The target is a dTTP/UTP pyrophosphatase from the Terrabacteria group: MLILASSSPRRQLLLKKVVEDFSIRVPDYDERSLHLPPESLALEESKMKAYAVFSLHPQDEVLACDTTVVLKGEVLGKPKSEEDAIAMLLRESGQWQTVLSGYTYLRKGKEISRTVATKVLFNPLSEEQIREYVATKKPLDKAGAYGIQDDYPLIASIQGSFDNVMGLPTEALIKHVKPFLRTK

The starting binder is a 123-residue nanobody: QVQLVESGGGLVQAGGSLRLSCAASGFDASRSVMGWYRQAPGKEREFVAAIIIRVRYTYYADSVKGRFTISRDNAKNTVYLQMNSLKPEDTAVYYCAVIGLSSGTEGELELYWGQGTQVTVSS

The predicted pose of the binder on its target:
Amino acid sequence: MLILASSSPRRQLLLKKVVEDFSIRVPDYDERSLHLPPESLALEESKMKAYAVFSLHPQDEVLACDTTVVLKGEVLGKPKSEEDAIAMLLRESGQWQTVLSGYTYLRKGKEISRTVATKVLFNPLSEEQIREYVATKKPLDKAGAYGIQDDYPLIASIQGSFDNVMGLPTEALIKHVKPFLRTK
Amino acid sequence: QVQLVESGGGLVQAGGSLRLSCAASGFDASRSVMGWYRQAPGKEREFVAAIIIRVRYTYYADSVKGRFTISRDNAKNTVYLQMNSLKPEDTAVYYCAVIGLSSGTEGELELYWGQGTQVTVSS
Repeated sequence: MLILASSSPRRQLLLKKVVEDFSIRVPDYDERSLHLPPESLALEESKMKAYAVFSLHPQDEVLACDTTVVLKGEVLGKPKSEEDAIAMLLRESGQWQTVLSGYTYLRKGKEISRTVATKVLFNPLSEEQIREYVATKKPLDKAGAYGIQDDYPLIASIQGSFDNVMGLPTEALIKHVKPFLRTK
Repeated sequence: QVQLVESGGGLVQAGGSLRLSCAASGFDASRSVMGWYRQAPGKEREFVAAIIIRVRYTYYADSVKGRFTISRDNAKNTVYLQMNSLKPEDTAVYYCAVIGLSSGTEGELELYWGQGTQVTVSS
């Protein structure tokens, strides 16, 4: 049985593009307990989450993912408040950023752990547009204070995977993980 | 060669305590998860507790949370399981385990097991 080690509704929806059946286990892991450079953080966080679940289910297959937003070398986490979300979005306006996902697949006899990068260019956004978006409350639980799926015209261009920006690099999973799955 | 040697098992009254030790060698601790599993008569081997060595992150099966504590002595490469408030249903053979990891984008994931140490909790 493939287990998705995530509570994210977006990752659950996206994984359906890769496999028909899977179960969900929320990892007993305090995210961001690692002090690592941005380029390594998502990968190592995905490993920690995968190991936490795999230890309880060593006879199963486990997939975990972690996604970070990097703007000018700085990791953008979840906003702490509406004001923080507004400040974050003002910084992102009109700028390129990198969305890095790390994913880790584990089963007895197999480990796959990879990073996927996608470059994202924000539209220039006025403070009024940003405040309107933040008022929806949608950005408050998301890294970088945005969701590309939020049906708001935030993004001018993407170089890479849309699904990666949503939180799960389904194209990479189909290419590098799906051939090794025992669960279909 | 990964080698795991458990000790510290025995007979104890319900409500009592035991401390298990696992002396470990033959693997890169910085890239490993170490833990404890148990197998009661007629049951499958089940997870008890683990520590992710590099970051000292610990986690537990629900049935033992609050009663058992896993820890590590870096100097001796030894992992401990402190078992408090023991119950008869904790009776089992306790196995030390290592989950060894690769450093690349792909690798083999192996579980290594010790020989086990018997824990018997009398009512």

Residues are numbered sequentially along each chain, not by an antibody scheme. All structures and binding effects here are computed, and none has been tested experimentally.

The site has two parts. The nanobody's framework and CDR2 meet a helical face carrying target Glu44, Met48, Tyr51, Phe54 and Ser55. CDR3 also touches this face and forms backbone hydrogen bonds along the neighboring target segment from Gly109 to Ser113. Each trial edits the reference, meaning the best design so far, and is compared with it.

## Trial 1: Y57F+T105N+E106R

With Y57F+T105N+E106R, predicted affinity falls. Binder Phe57 lacks the hydroxyl of tyrosine and loses the hydrogen bonds to the backbone of target Asp28, Tyr29 and Asp30. The CDR3 edits give up contacts with target Ser113 and Arg114 and a salt bridge to Lys110. Any of these losses could matter.

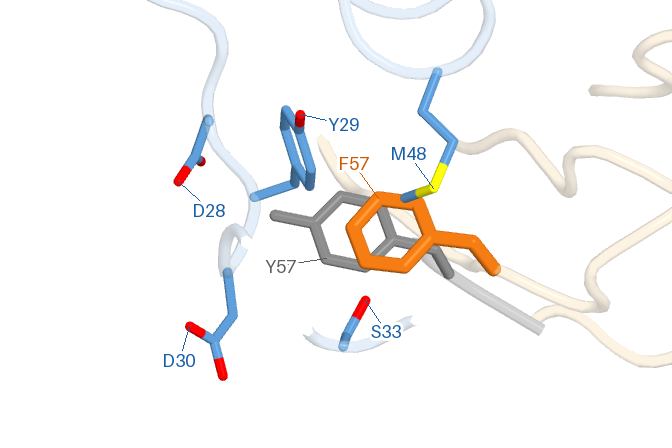
Y57F, with the old side chain gray, the new one orange, and target residues including Asp28, Tyr29 and Asp30 blue. Each close-up shows one of several predicted models, with close polar atoms joined by dashes; only those that persist from model to model count as bonds in the text.

## Trial 2: L101F

L101F is predicted to stabilize the complex. Binder Leu101 lay against target Tyr51, whereas the larger phenylalanine rests on target Glu111. Binder Ile99 now covers Tyr51, and binder Arg31 pairs with Glu111. These gains apparently outweigh contacts lost by binder Thr105 and Glu106, and the edit is carried forward.

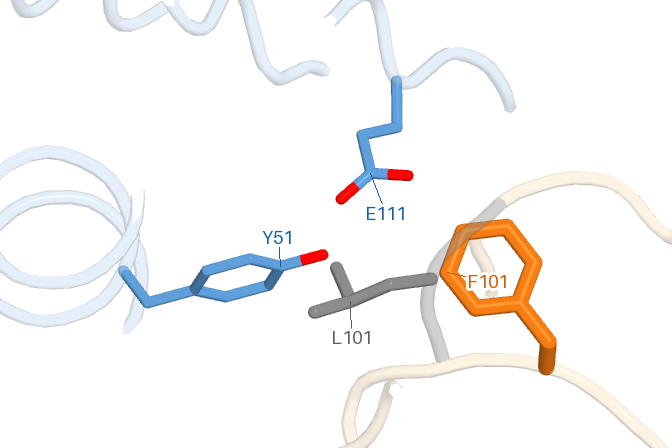
L101F near target Tyr51 and Glu111, with the old binder laid onto the new pose.

## Trial 3: R31S+V33I+L109Y

R31S+V33I+L109Y is expected to hurt badly. The variant cannot be placed reliably on the target, so only the old contacts offer clues. Binder Arg31 supplied a salt bridge, Val33 touched target Tyr51, and Leu109 nestled among target Tyr51, Phe54 and Leu106, where tyrosine may be too bulky.

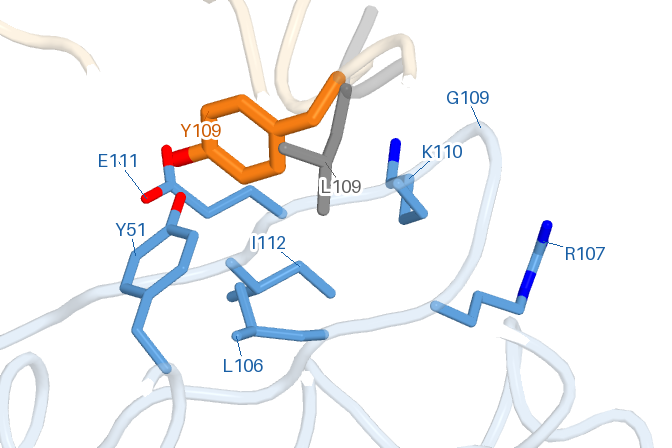
L109Y laid onto the earlier pose, near target Tyr51, Leu106 and Lys110.

## Trial 4: S103T+T105E

S103T+T105E is predicted to be harmless, but brings no gain and is not kept. Neither CDR3 position holds a steady target contact before or after, which may explain the tolerance.

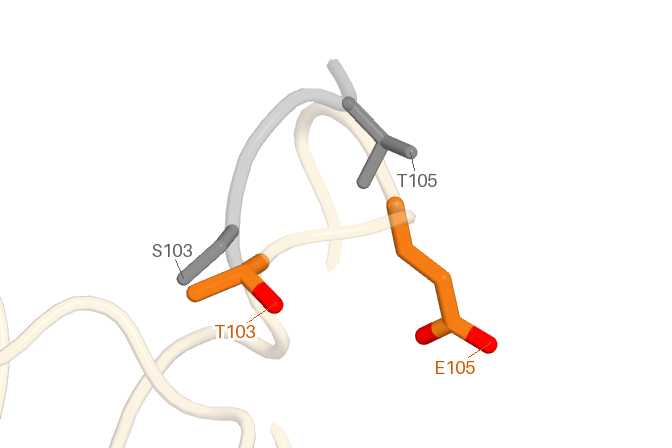
S103T+T105E, with no target residue close enough to draw.

## Trial 5: V55I+G100P+T105E

V55I+G100P+T105E leaves predicted affinity about level. Binder Ile55 adds contact with target Tyr29, Pro100 grazes target Tyr51, and Glu105 bonds to target Ser113 and Arg114. Losses elsewhere, including the binder's Arg31 salt bridge, may cancel these gains. The reference stays.

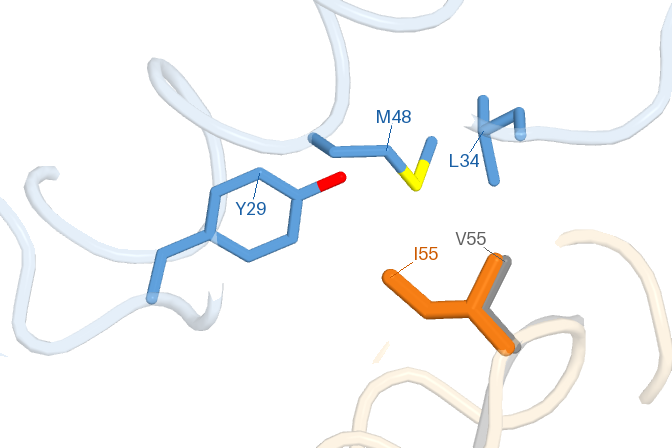
V55I near target Tyr29, Leu34 and Met48, with the old binder laid onto the new pose.

## Trial 6: Y59M+I99Y+L109V

Predicted affinity falls steeply with Y59M+I99Y+L109V, and no dependable pose emerges. Methionine lacks the hydroxyl of binder Tyr59, which hydrogen-bonded to target Tyr51 and Ser55. The other edits reshape two CDR3 side chains that covered target Tyr51 and Phe54, so all three are plausible causes.

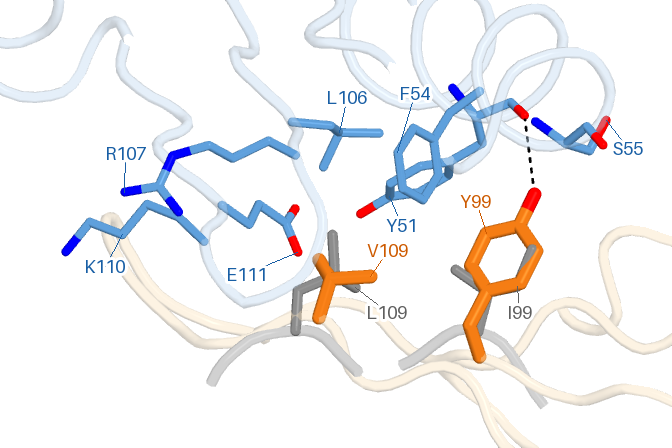
L109V and I99Y near target Tyr51, Phe54, Ser55 and Leu106.

## Trial 7: T105E+E110N

T105E+E110N is expected neither to help nor to hurt, and the reference stands. Binder Glu105 finds no lasting partner, while position 110 only brushes target Lys108 with either side chain. Its negative charge seems dispensable.

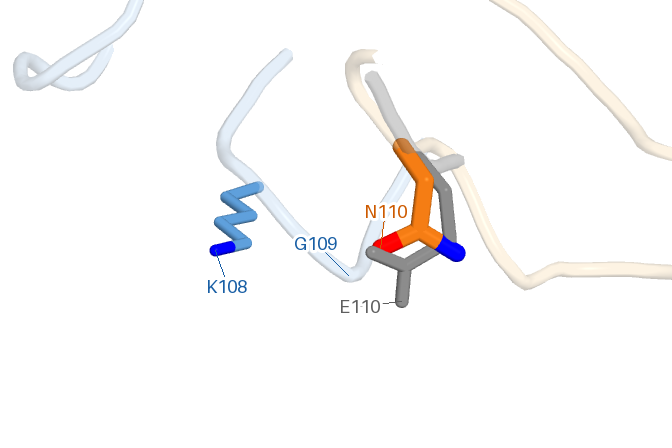
E110N beside target Lys108 and Gly109.

## Trial 8: V33I+I99F+E108S

V33I+I99F+E108S is predicted to destabilize the complex greatly, leaving its arrangement uncertain. Binder Val33 and Ile99 both sat against target Tyr51, so enlarging them together may crowd that ring. Replacing binder Glu108, which touched target Gly109, could also contribute.

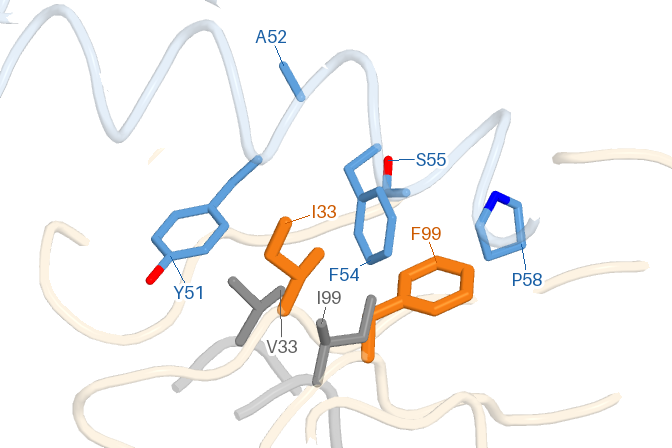
I99F and V33I near target Tyr51, Phe54 and Ser55.

## Trial 9: V33L+V55I

Predicted affinity decreases with V33L+V55I. Both positions keep their partners, target Tyr51 for the first and Leu34 and Met48 for the second, though binder Tyr57 loses touch with Met48. The contacts explain little, but V55I appeared in a neutral combination earlier, making V33L the likelier cause.

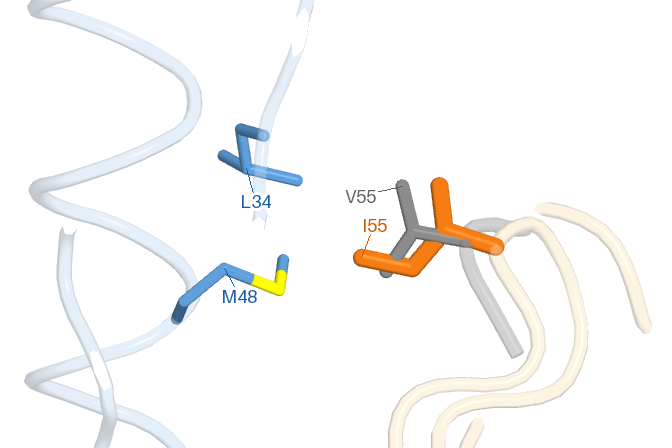
V55I beside target Leu34 and Met48.

## Trial 10: R54A

R54A is predicted to be harmful. In CDR2, Arg54 formed a salt bridge with target Glu44, and alanine is too short to keep any steady contact. This single edit suggests that the arginine is worth having despite the like charge of target Lys47 nearby.

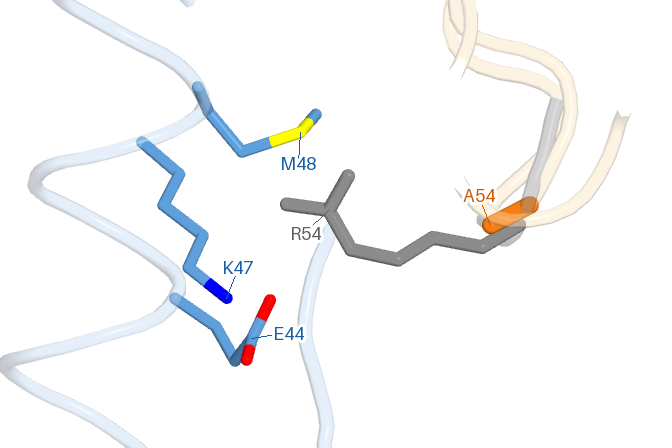
R54A near target Glu44, Lys47 and Met48.

## Trial 11: R54Y+F101R+L111F

R54Y+F101R+L111F is expected to hurt. Binder Tyr54 trades the salt bridge to target Glu44 for a hydrogen bond. Binder Arg101 gains a bridge to target Glu111 as Arg31 loses its own, so there may be no net benefit. Binder Phe111 keeps the leucine's partners, but Leu109 slips off target Phe54.

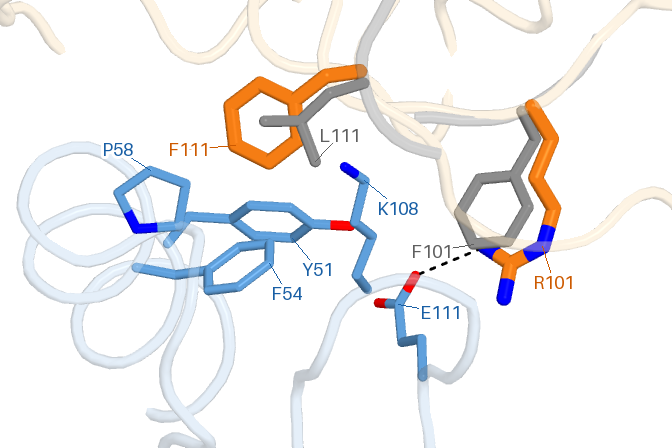
L111F and F101R near target Tyr51, Phe54, Pro58 and Glu111.

## Trial 12: V33F+E110R

With V33F+E110R, predicted affinity falls sharply, and the model offers no trustworthy pose. A phenyl ring may not fit where binder Val33 met target Tyr51. The charge reversal at binder position 110, close to target Lys108, could add repulsion.

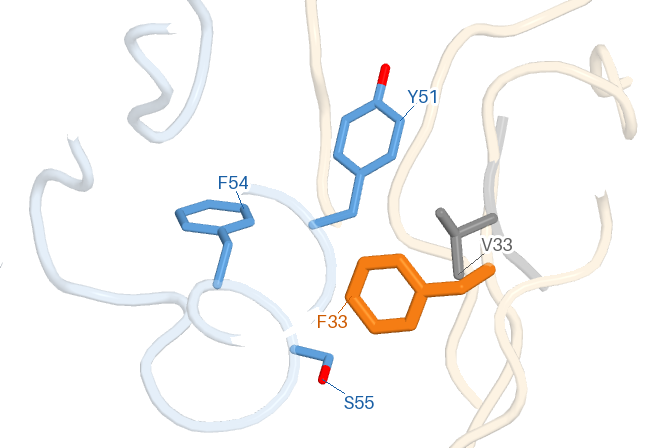
V33F near target Tyr51, Phe54 and Ser55.

## Trial 13: I99Q+F101Q

I99Q+F101Q is predicted to be very harmful, and the new contacts cannot be assigned. Both edits make hydrophobic CDR3 side chains polar. Glutamine is probably a poor substitute where binder Ile99 covered the rings of target Tyr51 and Phe54, though the two effects cannot be separated.

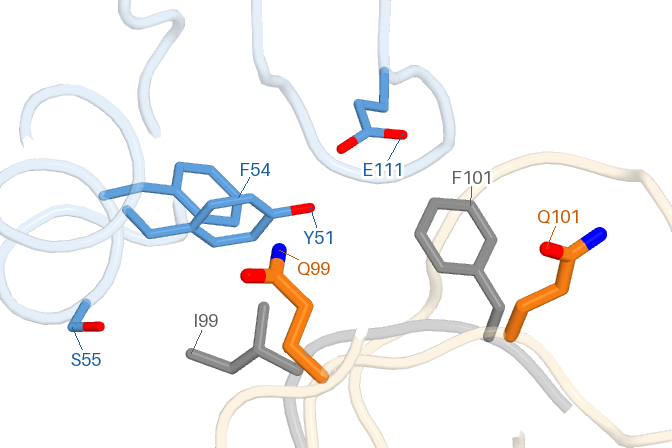
I99Q+F101Q laid onto the earlier pose, near target Tyr51, Phe54, Ser55 and Glu111.

## Trial 14: R31N+L109F

Predicted affinity decreases greatly with R31N+L109F. Binder Asn31 cannot keep the salt bridge to target Glu111. Binder Phe109 retains the leucine's contacts and adds Glu111, but its neighbors Glu108 and Leu111 lose target Gly109 and Phe54, respectively. A bigger side chain may gain contacts while unsettling those around it.

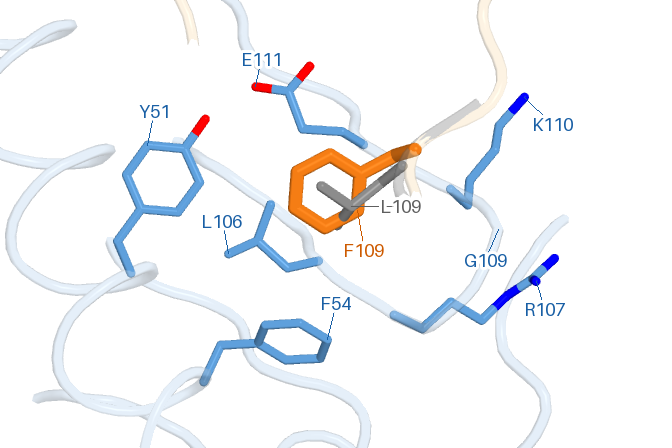
L109F among target Tyr51, Phe54, Leu106 and Glu111.

## Trial 15: F101T+L109V

F101T+L109V is predicted to destabilize the complex severely, with no credible pose to inspect. Both CDR3 side chains become shorter and branch near the backbone. This may leave gaps beside target Glu111 and in the hydrophobic patch of Tyr51, Phe54 and Leu106.

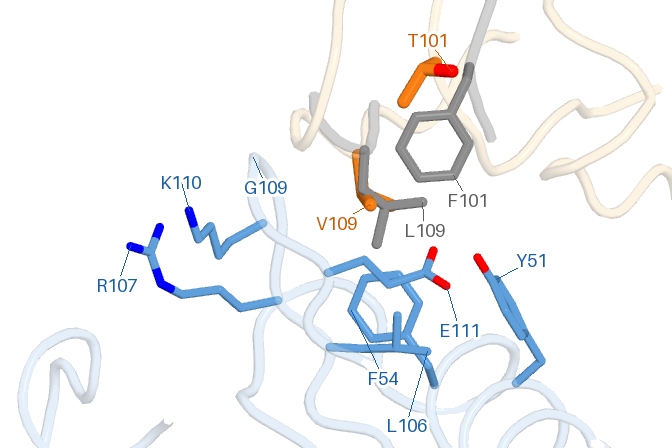
L109V and F101T near target Tyr51, Phe54, Leu106 and Glu111.

## Trial 16: V55I+S103T+L111I

With V55I+S103T+L111I, predicted affinity rises, and all three edits join the reference. Binder Ile55 still lies on target Leu34 and Met48, Thr103 has no steady partner, and Ile111 keeps target Pro58 while losing Phe54. The contacts do not account for the gain.

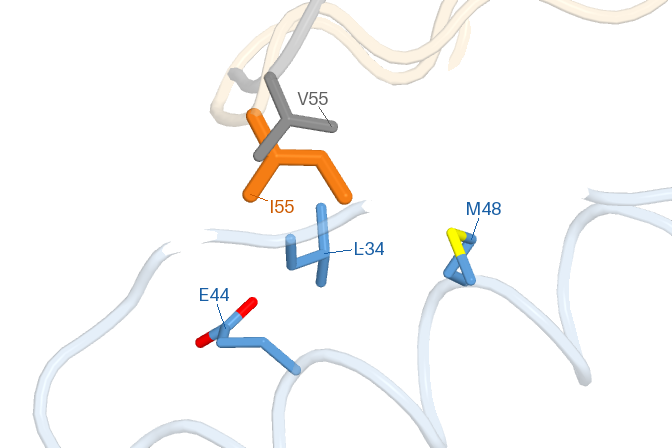
V55I near target Leu34, Glu44 and Met48.

## Trial 17: R54N+Y57R+F101K

R54N+Y57R+F101K is expected to hurt greatly, and the binder's placement becomes unreliable. The edits remove the arginine that paired with target Glu44 and put positive charges where aromatic rings met target Tyr29, Met48 and Glu111. Charge pairing and packing probably both suffer.

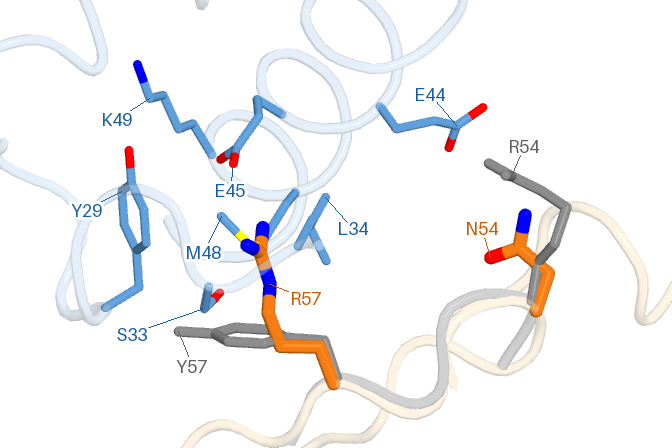
Y57R and R54N laid onto the earlier pose, near target Tyr29, Glu44 and Met48.

## Trial 18: G100P+T105E

Predicted affinity increases with G100P+T105E, and both edits are kept. Neither position had a steady contact before. Now binder Glu105 forms a backbone hydrogen bond with target Ser113 and a salt bridge with Arg114, while binder Pro100 skims target Tyr51 and may stiffen CDR3. The pose also shifts. The same pair gave no gain in trial 5, which lacked S103T and L111I, so its value seems to depend on context.

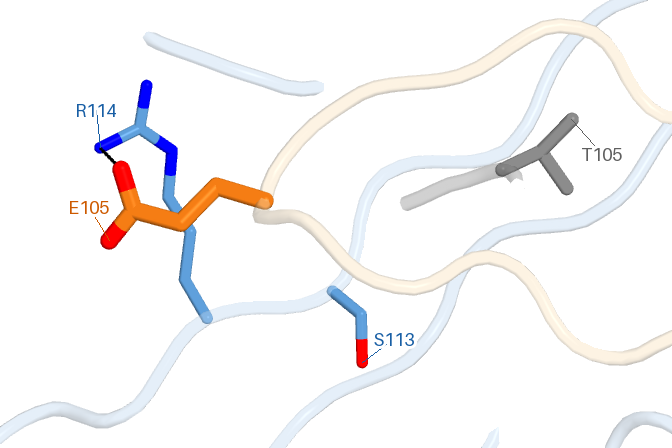
T105E beside target Ser113 and Arg114, with the old binder laid onto the new pose.

## The resulting design

The best design carries V55I+G100P+L101F+S103T+T105E+L111I: QVQLVESGGGLVQAGGSLRLSCAASGFDASRSVMGWYRQAPGKEREFVAAIIIRIRYTYYADSVKGRFTISRDNAKNTVYLQMNSLKPEDTAVYYCAVIPFSTGEEGELEIYWGQGTQVTVSS

Its predicted affinity is far above that of the start, and its interface is modeled with confidence.

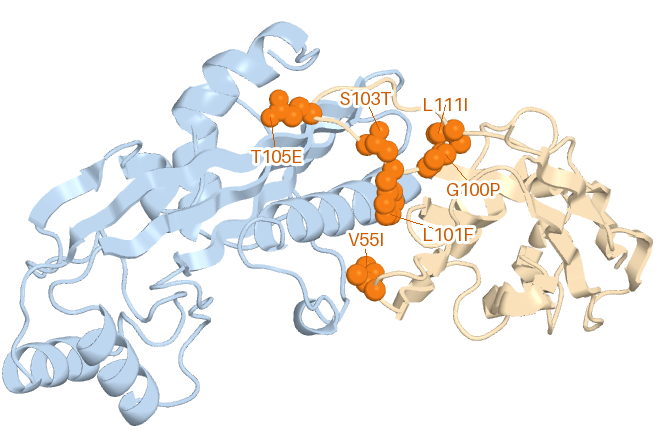
The final complex, with the target pale blue, the binder pale orange and the changed side chains as orange spheres.

## What the target wants from a binder

The predictions favor closely fitted aliphatic side chains around target Tyr51 and Phe54, supplied by binder Val33, Ile99 and Leu109. Every variant altering one of these fares worse, although always alongside other edits. Phenylalanine at binder position 101, which ends up on target Met48 and Tyr51, is the only gain traced to a single edit. Isoleucine suits binder positions 55 and 111.

Around this core, the models favor binder Arg54 and Arg31 opposite target Glu44, and tyrosines at binder positions 57 and 59 to hydrogen-bond with target Asp28 and Ser55. They also favor a CDR3 backbone paired with target Gly109, Glu111 and Ser113, with acidic binder Glu105 and Glu106 facing target Arg114 and Lys110. They argue against resizing the three core aliphatic side chains, making the core polar, or removing the arginine at binder position 54.